Scientist: The target is a DUF1488 domain-containing protein from Alphaproteobacteria, and the binder is a nanobody.

Target sequence: MPLVVDGKAKAVAHGELRAIGFWMIVKDASPIRPVRVFVSYEALAQLDPFDIRDLASAFEHFERFRARIEAAASDKFDRAGPDAEKYEGMPTIRLTTNDPI

Starting nanobody: QVQLVESGGGLVQPGGSLRLSCAASGFNFDDYLMNWVRQPPGKGLEWVSDIESFNDEKTYVDSVEGRFTIIRDNDKKMVYLQMTSLKTEDTAVYYCAKDVMRGSHLFFTHEGQGTQVTVSS

Predicted structure:
């Protein structure tokens, strides 16, 4: 089942996780099924290099490649389902350098 | 472990002012965009405002723009909502939240107990 974005979900730069986090939902699920998506700073730098210690640059790279990142998260969720680890009790998808974006 | 504690609500007349506070603990506060959401009596949750962690950029729902100011203090792990020119439609329980999704539904995993704001003549 694919993931989609619902409305104006804002991305968060998680320094401790070294990742950008944002919400997606399972398409057409009732009730709504939120999934927390993380994309690592390293995966973002693989798309277009930047200093991964710079949170503002990480956020800018995320917004530049947002559509591709959302598609990659949806593809991974549809192929493999959510990751084993949860985020605050919610299912997750984690995009790393090993994931095609 | 995540705890958010709201305070500062009360009863005020229209045109009055209040400052809400939110004390945060149990997470790396400096990494998170923080939000205020509210629930008017007999209605669903409404997103009010957020503030970025890394650049202090602030966003407001149209109905409160120019009247409310969100403020964060990363040293104290506090978020504030300075409310002025209060209207009866601002009457609600106000919650502090992190990682809010707002779209066709408003979703978040953690909030405080809320603080009641009542605007009544």
């Amino acid at each position: 089942m694919p993931l989609v974005v619902d409305g104006k979900a804002k991305a968060v730069a998680h320094g401790e996780l070294r990742a950008i986090g944002f919400w997606m939902i399972v398409k057409d699920a009732s009730p709504i099924r939120p999934v927390r998506v993380f994309v690592s700073y390293e995966a973002l730098a693989q798309l277009d290099p930047f200093d991964i210690r710079d949170l503002a640059s990480a956020f800018e790279h995320f917004e530049r490649f947002r559509a591709r990142i959302e598609a990659a998260a949806s593809d991974k969720f549809d192929r493999a389902g959510p990751d084993a680890e949860k985020y605050e009790g919610m299912p997750t998808i984690r995009l790393t350098t090993n994931d095609p974006i | 472990q995540v705890q958010l504690v709201e305070s500062g609500g009360g009863l005020v007349q229209p045109g009055g002012s209040l400052r809400l506070s939110c004390a945060a603990s149990g997470f790396n506060f400096d990494d998170y965009l923080m939000n205020w959401v509210r629930q008017p009596p007999g209605k669903g949750l409404e997103w009010v405002s957020d503030i970025e962690s890394f650049n202090d950029e602030k966003t407001y729902v149209d109905s409160v723009e120019g009247r409310f100011t969100i403020i964060r203090d990363n040293d104290k792990k506090m978020v504030y909502l300075q409310m002025t020119s209060l209207k009866t439609e601002d009457t609600a329980v106000y919650y502090c939240a992190k990682d809010v999704m707002r779209g066709s539904h408003l979703f978040f995993t953690h909030e405080g107990q809320g603080t009641q704001v009542t605007v009544s003549s």

Where do they meet?

Colleague: The target's site spans strand residues such as H14, W23 and R36, loops carrying K8, K10, Y87 and E88, and a helical patch around F59. Numbering is sequential along each chain, with no antibody scheme. All structures and effects on binding here are computed predictions, not measurements. Each trial changes the best design so far, called the reference.

Scientist: Is there any binding benefit from H105→S?

Colleague: No predicted benefit, and no harm. The histidine rests against the target's I32, whereas serine only grazes I32 and D6, so that packing seems dispensable. The starting design remains the reference.

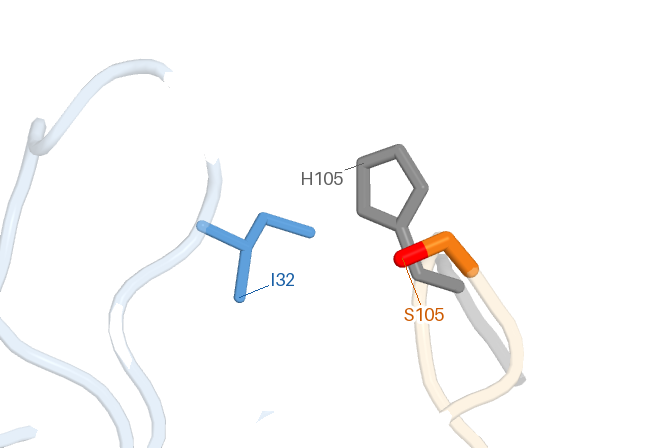
H105→S near target I32, with the old side chain in gray, the new one in orange and target residues in blue. Each close-up shows one of several predicted models, with close polar atoms joined by dashes; the text follows the consensus of the predictions, so the two can differ.

Scientist: Could G103→W cost the binder some of its grip?

Colleague: Yes, the predicted grip loosens. Glycine lightly touches the target's D6 and G7, and with tryptophan the binding arrangement becomes uncertain. There may be too little room for a large ring, so glycine stays.

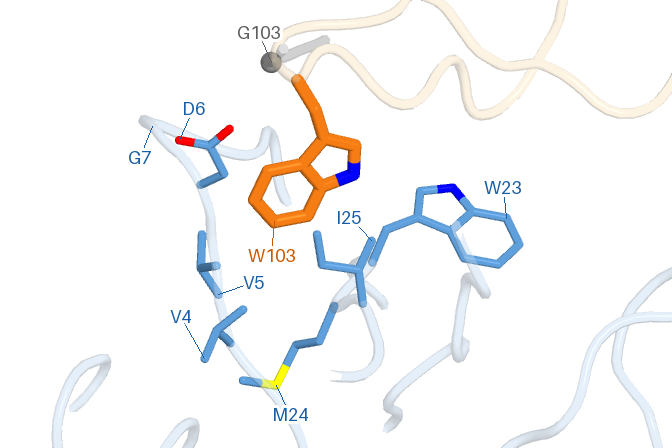
G103→W among target residues including D6, G7, W23 and I25.

Scientist: Is V100→S harmful or helpful?

Colleague: Very harmful, according to the prediction. Valine only brushes the target's W23, which hardly explains so large a loss, and the serine variant cannot be placed reliably. Perhaps a nonpolar side chain supports the binder's own loop. Valine is kept.

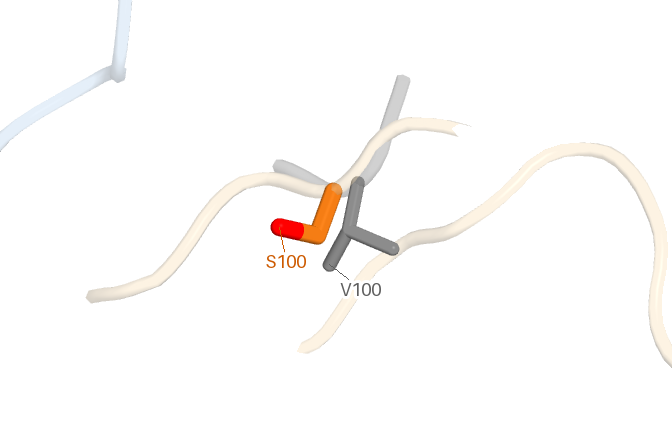
V100→S, with no target residue near enough to be drawn.

Scientist: Does the binder bind the target better with T59→L?

Colleague: No, it is predicted to bind about the same. Threonine's hydrogen bond to the target's K10 gives way to a glancing contact, while binder F54 gains packing against target A13. These may offset each other, and the reference is unchanged.

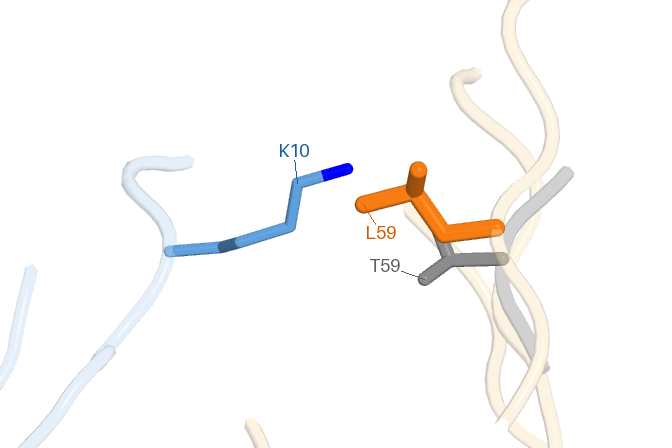
T59→L beside target K10.

Scientist: Does D99→W bring any benefit?

Colleague: None, it's a predicted liability. Aspartate makes a salt bridge with the target's R36 and hydrogen bonds to Y87 and, through its backbone, W23. The tryptophan variant has no dependable placement, plausibly because a bulky neutral ring disrupts this polar network. Aspartate stays.

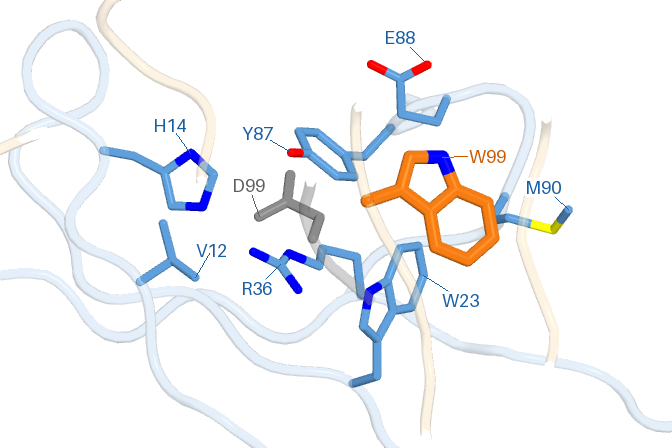
D99→W amid target residues including W23, R36, Y87 and E88.

Scientist: Could F54→Y weaken the hold?

Colleague: No, the modelled hold stays as before. Either ring lies against A56 and F59 on the target's helix. The added hydroxyl appears to offer nothing, so the reference keeps phenylalanine.

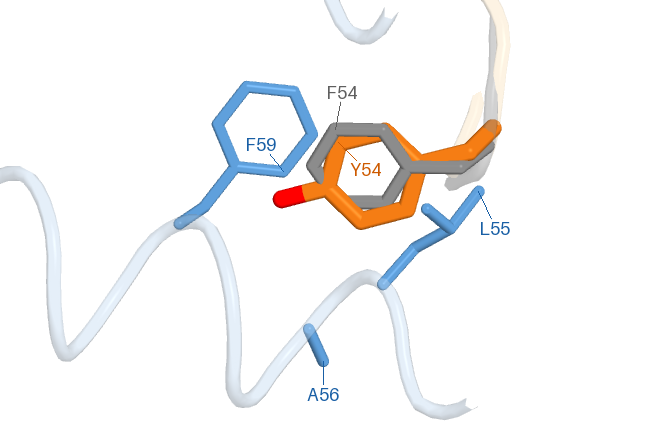
F54→Y beside target L55, A56 and F59.

Scientist: Does T109→Y hurt or help?

Colleague: It is expected to hurt. Threonine nestles against the target's W23 and E88 and hydrogen bonds to the latter. Tyrosine merely skims E88, and binder H110 loses its packing there too. The ring is probably too large for this spot, and threonine remains.

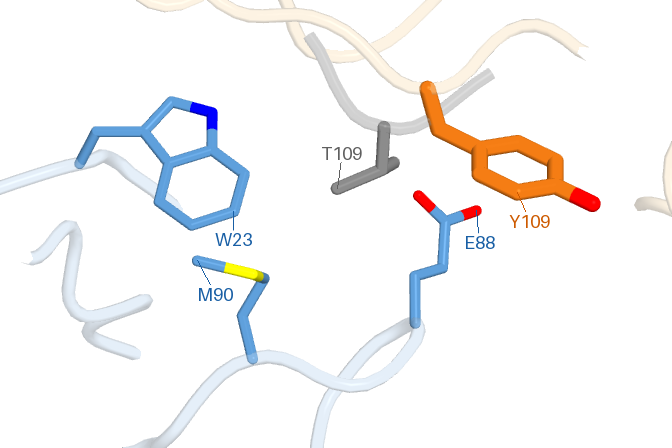
T109→Y near target W23, E88 and M90.

Scientist: Is binding better with V100→I?

Colleague: No, it is computed to be about the same. Isoleucine, like valine, makes only light contact with the target's W23. Together with the serine result, this suggests that nonpolar character matters more here than exact size. Valine stays.

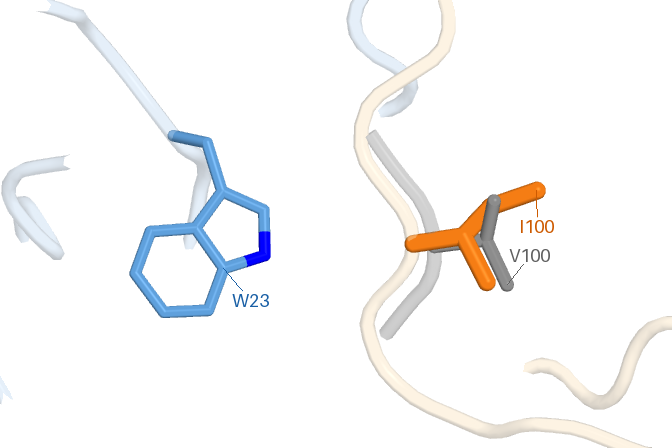
V100→I next to target W23.

Scientist: Any binding benefit from E52→M?

Colleague: Yes, a predicted benefit. Glutamate just reaches the target's A11, whereas methionine settles against the target's F59. A flexible, nonpolar chain likely suits that aromatic ring better than a charge that prefers water. This variant becomes the reference.

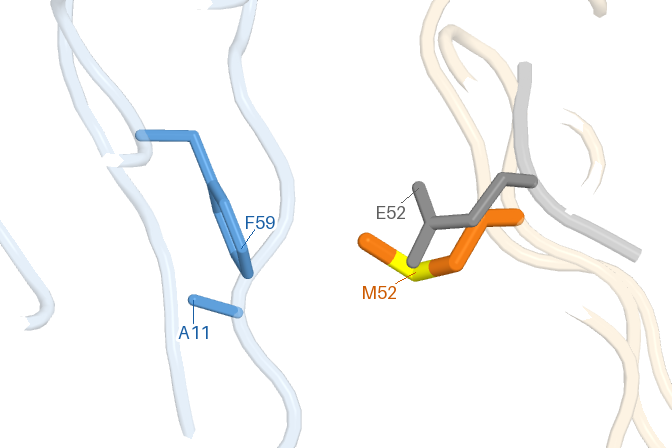
E52→M near target A11 and F59.

Scientist: Could D99→E cost some grip?

Colleague: Yes, the modelled grip loosens. Glutamate keeps the salt bridge to the target's R36 and the hydrogen bond to Y87, but loses the backbone bond to W23. Binder H105 also loses a backbone bond to target D6, although binder D50 gains packing against target K10. Charge alone seems insufficient, as the longer chain may shift the loop. Aspartate is retained.

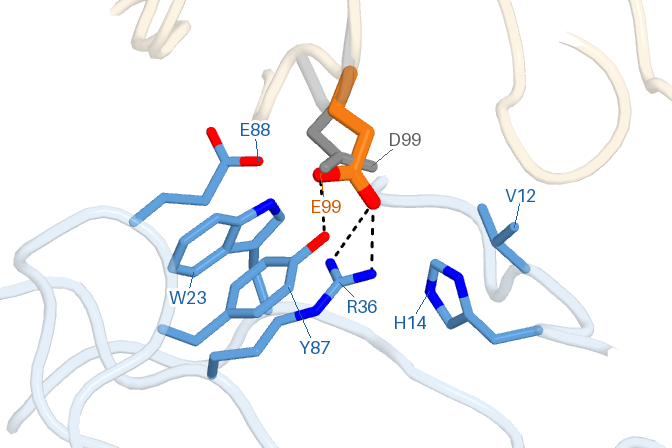
D99→E amid target residues including W23, R36 and Y87.

Scientist: Is F107→I harmful or helpful?

Colleague: Neither, by the prediction. Phenylalanine lies against the target's W23, P34 and M90, and isoleucine against I32 and P34. Elsewhere, binder D50 and M52 gain packing with target K10, and binder R102 gains a backbone bond to target K8. Hydrogen bonds from binder H105 to target D6 and binder T109 to target E88 disappear. It looks like an even trade, and phenylalanine stays.

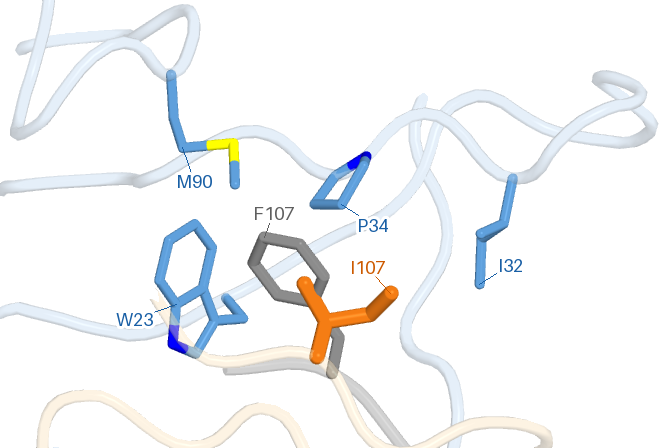
F107→I near target W23, I32, P34 and M90.

Scientist: Does the binder do better with T59→F?

Colleague: No, predicted binding is worse. The hydrogen bond to the target's K10 goes, the ring finds no lasting partner, and binder R102 ends up near the similarly positive K10. Leucine loses that bond without penalty, so the ring's bulk or the charge repulsion is the likelier cause. The change is dropped.

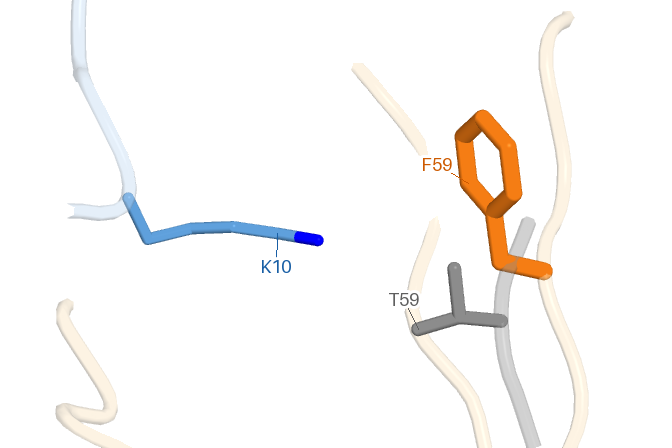
T59→F beside target K10.

Scientist: Is anything gained from S53→N?

Colleague: Yes, binding is predicted to improve. Serine has no persistent contact with the target, while asparagine hydrogen bonds to the backbone of target A13. Its longer amide side chain presumably spans a gap that serine cannot. Binder D31 also gains packing against target E16. N53 joins M52 in the reference.

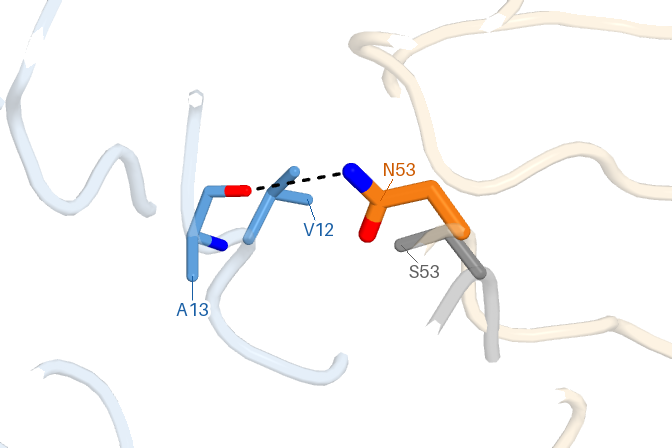
S53→N alongside target V12 and A13.

Scientist: Could T59→E loosen the grip?

Colleague: No, the predicted grip tightens. Threonine's hydrogen bond to the target's K10 is replaced by salt bridges to K8 and K10. Pairing an acid with these lysines seems to outweigh the costs: binder R102 sits near the same positive charges, and binder T109 and H110 lose hydrogen bonds to target E88, though T109 gains packing there. E59 is carried forward.

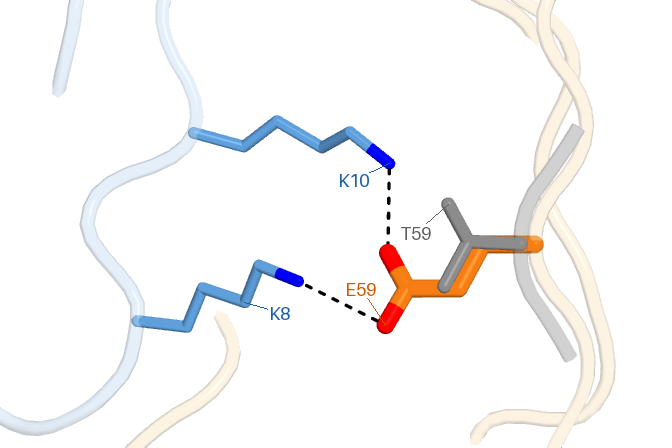
T59→E near target K8 and K10.

Scientist: Is E59→W helpful or harmful?

Colleague: Severely harmful, as modelled. Tryptophan leans on the target's K10 but forfeits the salt bridges to K8 and K10. Binder M101 also loses its packing with target P34, and binder T109 trades packing for a hydrogen bond at target E88. A large ring appears to be a poor substitute for opposite charge, so glutamate stays.

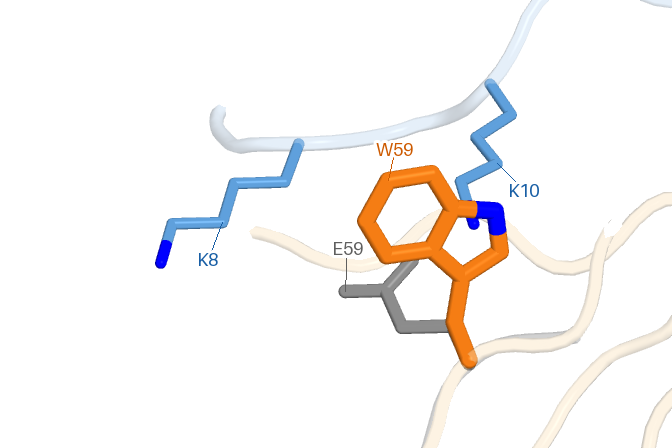
E59→W near target K8 and K10.

Scientist: Does the binder bind better with M52→Y?

Colleague: No, it is expected to bind worse. Tyrosine keeps methionine's contact with the target's F59 and adds packing against K10, but binder M101 loses its packing with target P34. The contacts don't fully explain this, though a rigid ring may fit less easily than a pliable chain. Methionine is kept.

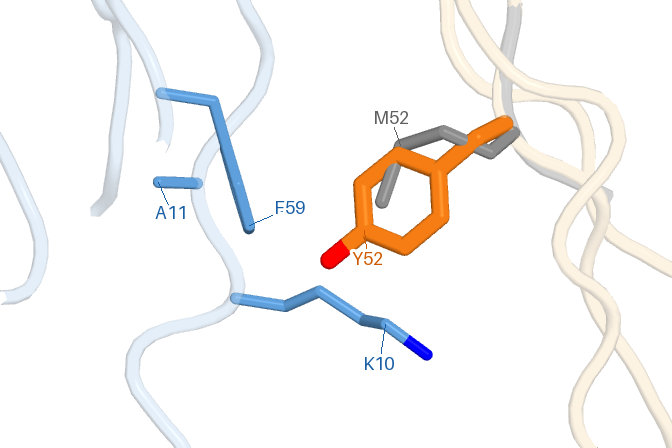
M52→Y near target K10, A11 and F59.

Scientist: Which design is best overall?

Colleague: The one carrying E52→M/S53→N/T59→E. It is predicted to bind far better than the start, and its interface is modelled with confidence.

Its sequence: QVQLVESGGGLVQPGGSLRLSCAASGFNFDDYLMNWVRQPPGKGLEWVSDIMNFNDEKEYVDSVEGRFTIIRDNDKKMVYLQMTSLKTEDTAVYYCAKDVMRGSHLFFTHEGQGTQVTVSS

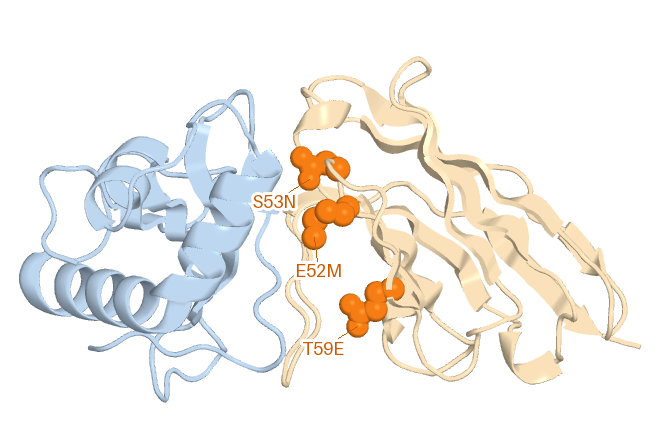
The whole final complex, with the target in pale blue, the binder in pale orange and the side chains from E52→M/S53→N/T59→E as orange spheres.

Scientist: So what does this target want from a binder?

Colleague: The predictions favor acids facing its positive residues: binder E59 for target K8 and K10, binder D50 for K10, and binder D99 for target R36, where aspartate's short reach seems to matter. They also favor an amide at binder position 53 to meet the backbone of target A13.

For the target's helical patch, they favor flexible methionine at binder position 52, with either phenylalanine or tyrosine at 54. Around target W23, the binder's M101, F107 and compact T109 supply packing. Isoleucine is tolerated at 107, and position 100 does equally well with valine or isoleucine. Histidine at 105 appears optional.

In the binder, the predictions advise against aromatic rings at 52, 59, 99, 103 and 109, serine at 100, and lengthening the acid at 99, even though its charge is preserved.